The target was a universal stress protein from Acinetobacter.

Target sequence: MTYQKILVAIDDSEIAVNVIQEAAQLAKALNSEITVVEVMTLDPYLADAYLKLGQSNELIERVRSYVQENLDKAEKKFEDLGLTVGTQILEGFSIHEEIIGAAQNLGSDLIIMGSHGRTGIKKFILGSVAQKVLGESHIPVLIVR

Starting minibinder sequence: MTPEEFYKTLNPSDKRAFEAIMDNPGRKKLFLESVQFLIDKGKSELEAYQETLLVARIHFGLN

Structure prediction before any mutation:
Amino acid sequence: MTYQKILVAIDDSEIAVNVIQEAAQLAKALNSEITVVEVMTLDPYLADAYLKLGQSNELIERVRSYVQENLDKAEKKFEDLGLTVGTQILEGFSIHEEIIGAAQNLGSDLIIMGSHGRTGIKKFILGSVAQKVLGESHIPVLIVR
Amino acid sequence: MTPEEFYKTLNPSDKRAFEAIMDNPGRKKLFLESVQFLIDKGKSELEAYQETLLVARIHFGLN
Repeated sequence: MTYQKILVAIDDSEIAVNVIQEAAQLAKALNSEITVVEVMTLDPYLADAYLKLGQSNELIERVRSYVQENLDKAEKKFEDLGLTVGTQILEGFSIHEEIIGAAQNLGSDLIIMGSHGRTGIKKFILGSVAQKVLGESHIPVLIVR
Repeated sequence: MTPEEFYKTLNPSDKRAFEAIMDNPGRKKLFLESVQFLIDKGKSELEAYQETLLVARIHFGLN
């Protein structure tokens, strides 16, 4: 049976609503397990400067709480659609590598994500994260517009 | 210090990052609250804005 374990990658963009709706529709039809993920990045170029400046852990925790809140909202939306889902914050240097790695670690057989993310502005442009996931994934990827 | 006054101090790369933050209501709220938190901790307004922008760029991938 295919598409039993679906990884749903979201961020704080408006397309996340569409991603959740499409994922829920598919998972109901296939009786699939969903794990929702969001990546909290750590840019290696800026991280060194951040550590040297002695930045407060409080700012990092504010960002983490923001990401967690977005995952909680997504979980609530799935619940309103009749689905109980797992959620996970991913932390790493590269958004697409974290998504692909999470799919591998969880044994996912489908990745669902939006056509653009936090830096994408136009519906017509396939964002760089989506392009890289499509180019590097060993499992099917469903892109939601 | 207003967001517009801070914006004028930025190089082009930081301006693009700041615009991306301010155009997203959730990010904007997080950013401005974080700036105020640092001001309340005794940072100057400029230092608070600069440190908050660095953290936002690191964790939202705005480079």

All structures and binding outcomes described here were computed predictions, not measurements.

When E51K was made in the starting binder, predicted binding was poorer. E51, in the binder's fourth helix, had rested against target Q55. With lysine there, the binder could not be placed reliably on the target, so no new contacts were available to explain the cost of reversing the charge. The starting design remained the current lead.

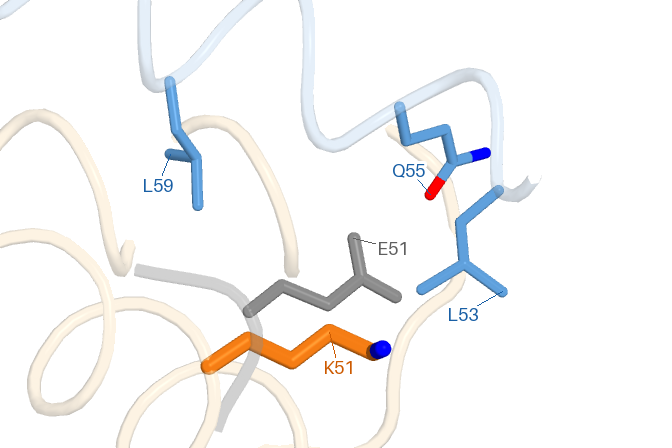
Binder edit E51K is shown with the old side chain in gray, the new one in orange, and target L53, Q55 and L59 in blue. Dashes in these pictures mark polar contacts in a single prediction; the description keeps to bonds found in a majority of the models.

For the binder carrying H59S, the modelled association was favored over that of the current lead. This fourth-helix histidine had contacted target M40, I60 and V63 and hydrogen bonded to target T41 through both its side chain and its backbone. Serine kept only the backbone bonds and the V63 contact. Elsewhere, binder E51 gained packing and a hydrogen bond with target Y50, while binder L54 and I58 lost some contacts. The smaller residue may have let the helix settle more comfortably beside the target's strand. H59S was carried forward.

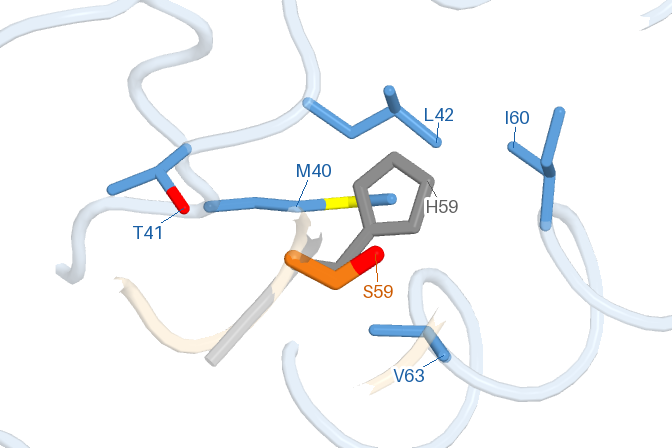
Binder edit H59S is shown with target M40, T41, L42, I60 and V63.

Checked computationally, N24I+E51S+F60R looked like a large downgrade. Binder loop residue 24 exchanged a hydrogen bond to target D12 for contact with target R118, and the short serine at 51 only grazed target Y50 and Q55. Arginine at 60 made a backbone hydrogen bond to target T41 but did not replace the aromatic packing against target V63 and Y66. Any of these losses could have contributed, and the variant was discarded.

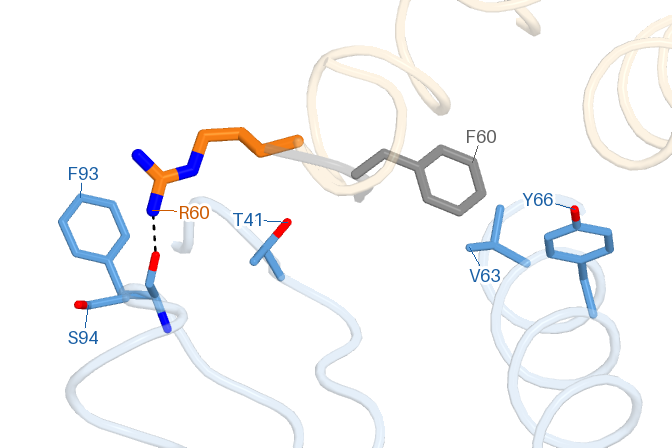
Binder edit F60R is shown with target T41, V63, Y66, F93 and S94.

D23H made the binder bind about as well as before, according to the prediction. The aspartate, in the second helix, had no stable partner on the target, and histidine only brushed target R118. Binder E51 lost its contact with target Q55. The neutral result was consistent with a position at the edge of the interface, and the edit was not retained.

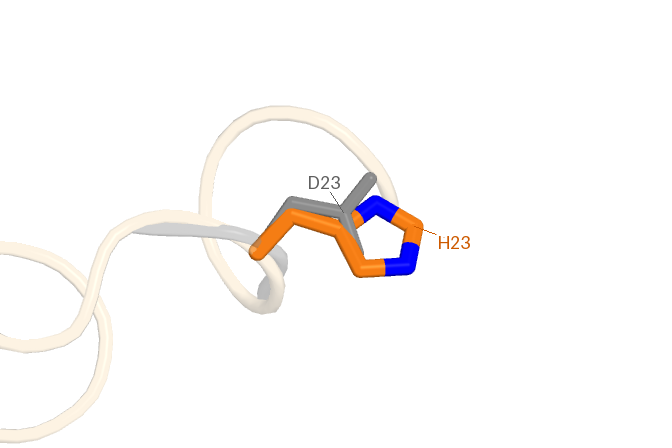
Binder edit D23H is shown with no target residue near enough to be drawn.

With S34Y in place, binding was expected to be far poorer. The serine, in the third helix, had made only glancing contact with target L59 and R62, and the tyrosine variant gave no dependable model of the complex. A bulky aromatic ring may have been too large for the space between the binder and target helices. The current lead was unchanged.

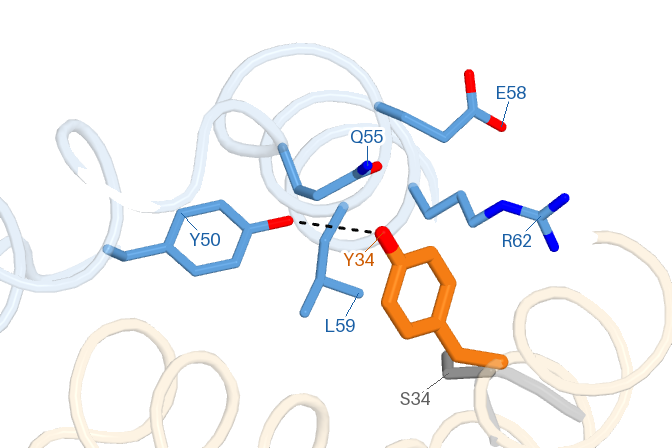
Binder edit S34Y is shown with target Y50, Q55, E58, L59 and R62.

For the binder carrying V55W+S59H+G61T, the predicted association was strongly disfavored. Binder V55 had lain against target Y50 and L59, while the backbones of binder S59 and the loop residue G61 had bonded to target T41. All three edits added bulk in or just beyond the fourth helix, and the binding arrangement became uncertain. Crowding was a plausible cause, although the share of each edit was unknown. None was kept.

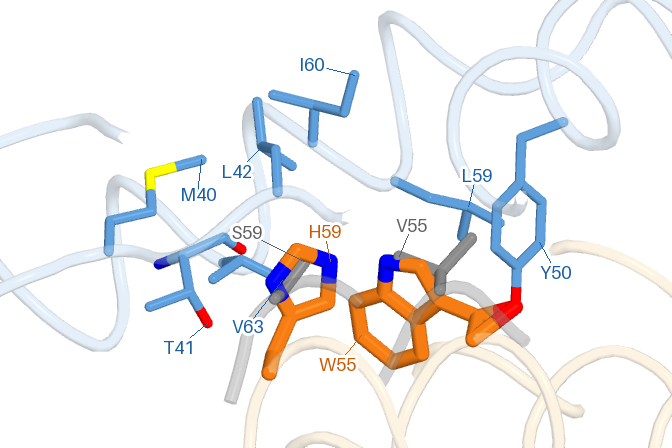
Binder edits S59H and V55W are shown with target M40, T41, Y50, L59, I60 and V63.

On computational testing, E33R+K41E+G61S appeared to be a major step down, and no reliable bound structure emerged. Third-helix residues E33 and K41 had sat just within reach of target R62 and E58, respectively, so both reversals would have brought like charges together. Serine at 61 may also have restricted the loop backbone that bonded to target T41. These possibilities could not be separated, and the current lead stood.

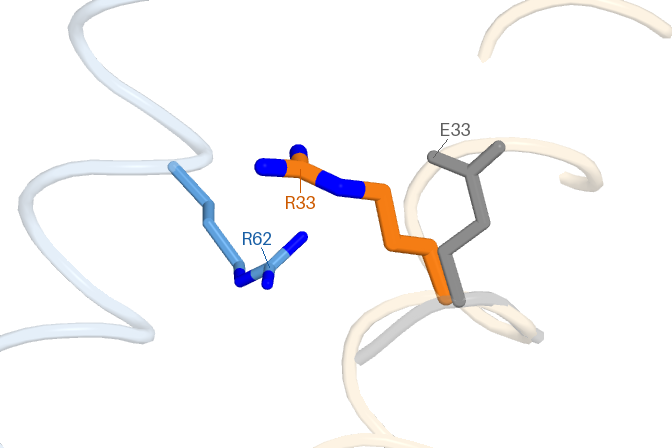
Binder edit E33R is shown near target R62, with the variant superimposed on the earlier design's pose.

R27K+F37L+S59H was predicted to make the binder bind much worse. In the third helix, lysine at 27 preserved the salt bridge to target D12 and the contacts with target Y66, but lacked arginine's packing against D12. Leucine at 37 touched target E58 but no longer R62. Histidine at 59 recovered its original contacts, undoing an edit that had helped. That reversion probably contributed, but the contacts did not explain the size of the decline. The variant was dropped.

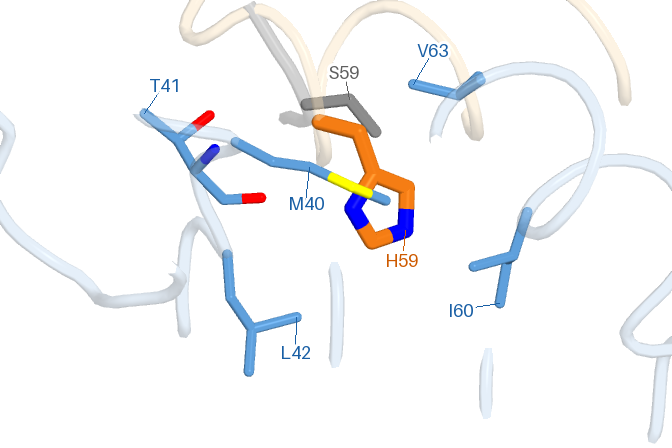
Binder edit S59H is shown with target M40, T41, L42, I60 and V63.

When L30F was introduced, computed binding was weaker. Phenylalanine at this third-helix position met the same target residues as leucine: R62, V63 and Y66. Binder R27 and S34 gained hydrogen bonds, but binder E51 lost its hold on target Y50 and Q55. The larger ring may have shifted the binder enough to loosen another part of the interface. Leucine was retained.

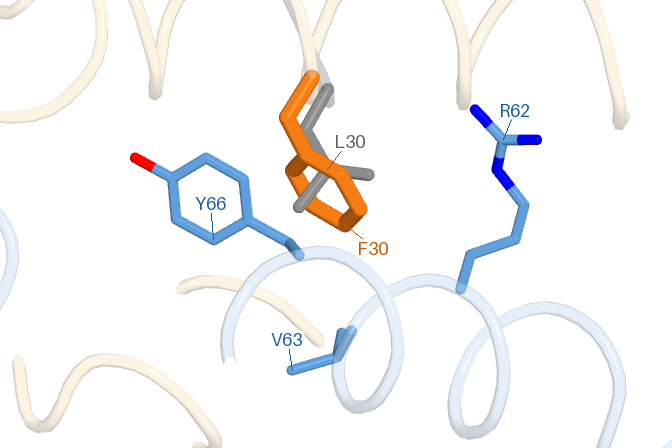
Binder edit L30F is shown with target R62, V63 and Y66.

For the N24E variant, the modelled association was less favorable than that of the current lead. The loop asparagine had hydrogen bonded to target D12, whereas glutamate made only marginal contact with target D12 and R118. A charged carboxylate cannot donate a hydrogen bond as an amide does, and it may also have been repelled by the target's aspartate. Asparagine stayed.

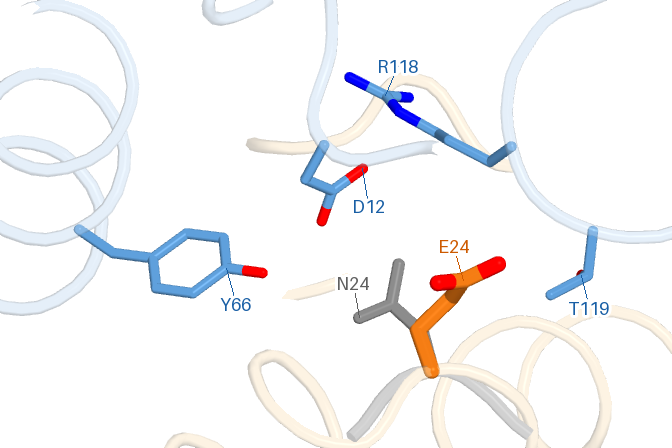
Binder edit N24E is shown with target D12, Y66, R118 and T119.

Modelled on its own, F37L looked about even with the current lead. Phenylalanine had covered target E58 and R62, while leucine reached only E58. Target R62 instead formed a salt bridge with binder E33 and a hydrogen bond with binder S34. These polar contacts may have offset the lost packing, and the edit was not adopted.

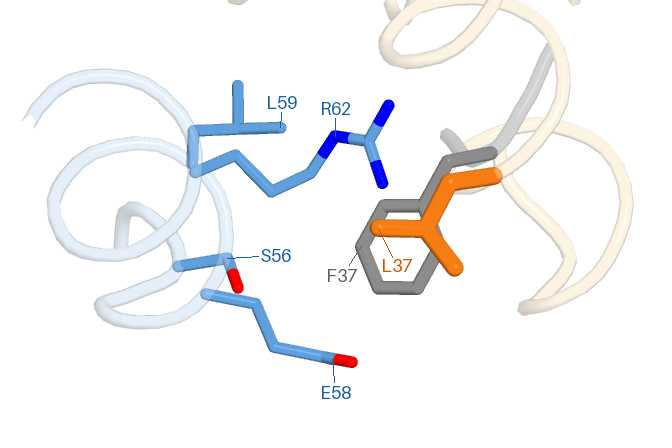
Binder edit F37L is shown with target S56, E58, L59 and R62.

F37I left predicted binding essentially unchanged. Isoleucine kept the contact with target R62 and gave up target E58. Binder E33 and S34 again engaged that arginine, and S34 also met target L59. The aromatic ring therefore seemed dispensable, but the current lead was not replaced.

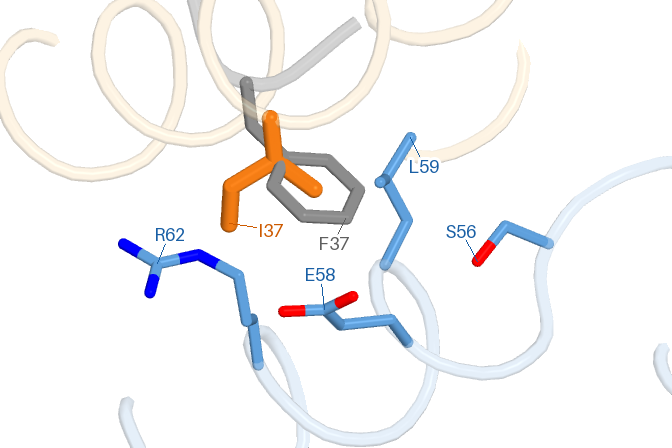
Binder edit F37I is shown with target S56, E58, L59 and R62.

When S34D+S44T+A56F was made, binding was predicted to be better. Where serine at 34 had scarcely reached the target, aspartate lay against target L59 and R62 and formed a salt bridge with the arginine. Phenylalanine at 56, in the fourth helix, reached target V63, whereas alanine had made no lasting contact. Binder loop residue 44 had no regular partner before or after, and binder L30 and F37 lost contact with target R62. The charge pair and the added hydrophobic packing were both plausible sources of the gain, but neither was tested alone. All three edits entered the current lead.

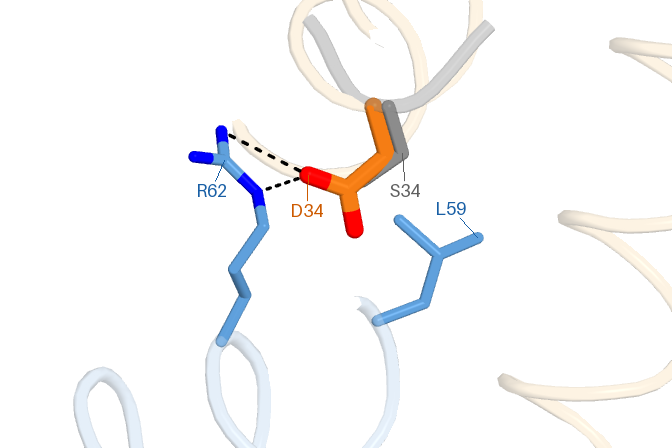
Binder edit S34D is shown with target L59 and R62.

For the binder carrying I58R, the computed association was disfavored relative to the current lead. This fourth-helix isoleucine had occupied a hydrophobic patch formed by target L42, L46, A47 and Y50. Arginine kept the backbone bond to target T41 and added a salt bridge to target D43, but touched only L46 within the patch. Binder V55 also lost target I60. The new charge pair apparently did not repay the lost nonpolar packing, and isoleucine was kept.

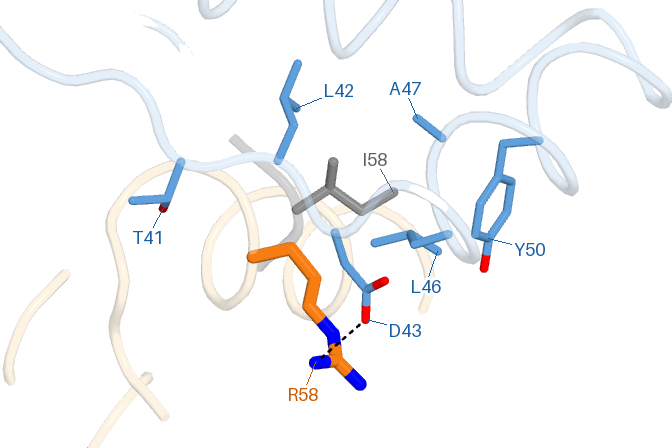
Binder edit I58R is shown with target T41, L42, D43, L46, A47 and Y50.

Assessed computationally, F60W looked like a downgrade. At the end of the fourth helix, tryptophan preserved the packing against target V63 and Y66, and added contact with target R118 and a backbone bond to target T41. However, the binder lost N24's hydrogen bond and R27's packing with target D12, along with K41's salt bridge to target E58. Accommodating the larger ring may have disturbed these other contacts. The edit was rejected.

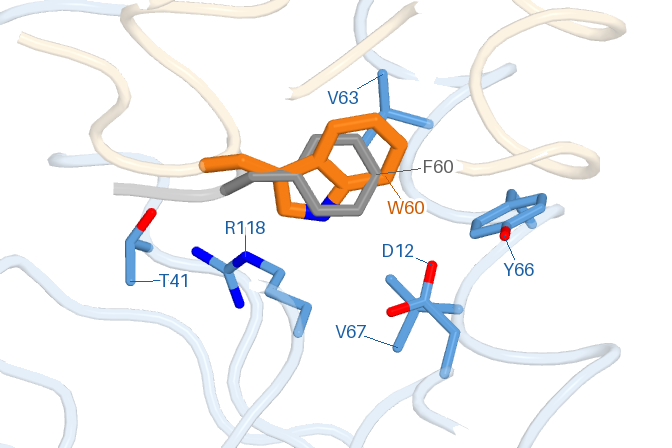
Binder edit F60W is shown with target D12, T41, V63, Y66, V67 and R118.

F37L, now added to the design containing S34D+S44T+A56F, made the binder bind better in the prediction. Phenylalanine had lain against target E58 and L59, whereas leucine met target E58 and R62. Binder L30 regained contact with that arginine, binder E33 formed a salt bridge to it, and binder L54 returned to target L46. The same edit had earlier been neutral, perhaps because it then removed packing against target R62 and here restored it. This variant became the current lead.

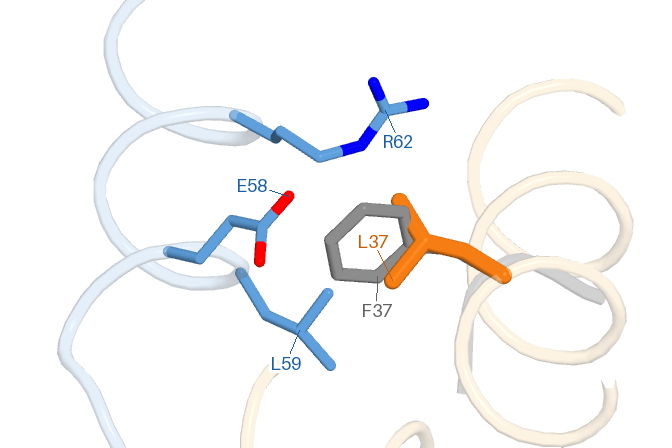
Binder edit F37L is shown with target E58, L59 and R62.

With D34Q+I58G+S59M, binding was expected to be much poorer. Glutamine at 34 replaced the salt bridge to target R62 with a hydrogen bond. Glycine at 58 kept the backbone bond to target T41 but left the hydrophobic patch without its side chain, and may have weakened the helix. Methionine at 59 reached target I60 but lost the backbone-to-backbone bond with target T41. Binder L37, L38 and K43 also lost contacts. No single edit could be held responsible, and none was carried forward.

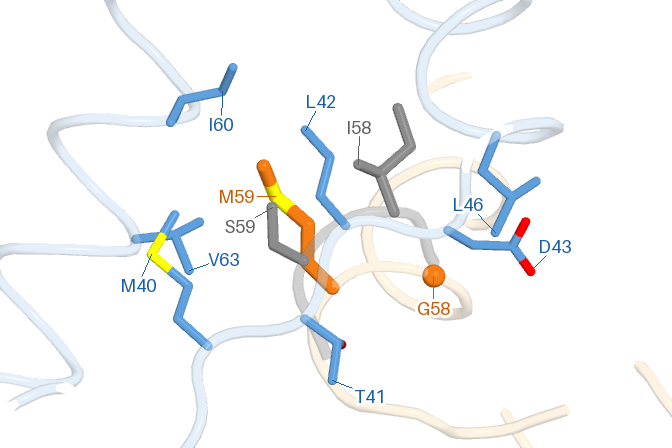
Binder edits S59M and I58G are shown with target M40, T41, L42, D43, L46, I60 and V63.

The best design overall carried S34D+F37L+S44T+A56F+H59S. It was predicted to bind far better than the starting design, and its interface was modelled with confidence.

Final minibinder sequence: MTPEEFYKTLNPSDKRAFEAIMDNPGRKKLFLEDVQLLIDKGKTELEAYQETLLVFRISFGLN

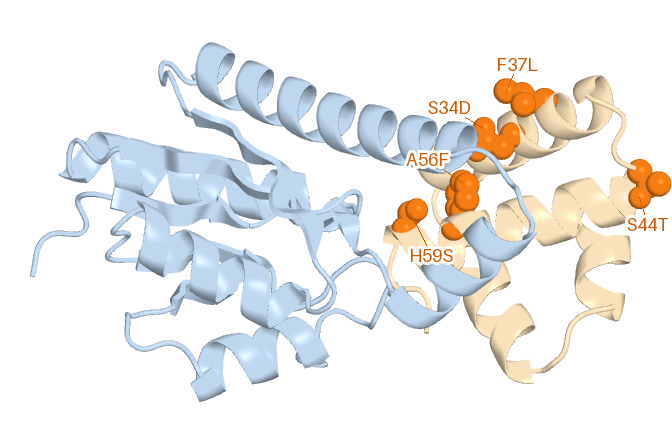
The final complex is shown with the target in pale blue, the binder in pale orange, and side chains that differ from the start as orange spheres.

Taken together, the predictions favored a binder whose third and fourth helices presented closely fitting hydrophobic side chains. Binder I58 covered target L42, L46, A47 and Y50, binder V55 met target Y50, L59 and I60, and binder L30 and F60 shared target V63 and Y66. The backbone at binder positions 58, 59 and 61 bonded to target T41, with a small serine preferred over histidine at 59. Leucine was preferred at 37 only once S34D+S44T+A56F was present.

Around this core, the favored design matched the target's polar groups. Binder E33 and D34 paired with target R62, binder K41 with target E58, and binder R27 with target D12. Binder N24 hydrogen bonded to the backbone of target D12, and binder E51 to target Y50.

The predictions argued against enlarging binder L30 or F60, placing tyrosine at 34, replacing the hydrophobic side chain at 58, or introducing glutamate at 24 or lysine at 51. Charge reversals at 33 and 41, and added bulk at 55 and 61, were disfavored in combinations only, having never been tested singly. Overall, modelled binding favored side chains of fitting size and complementary charge over larger ones that added a local contact at the expense of others.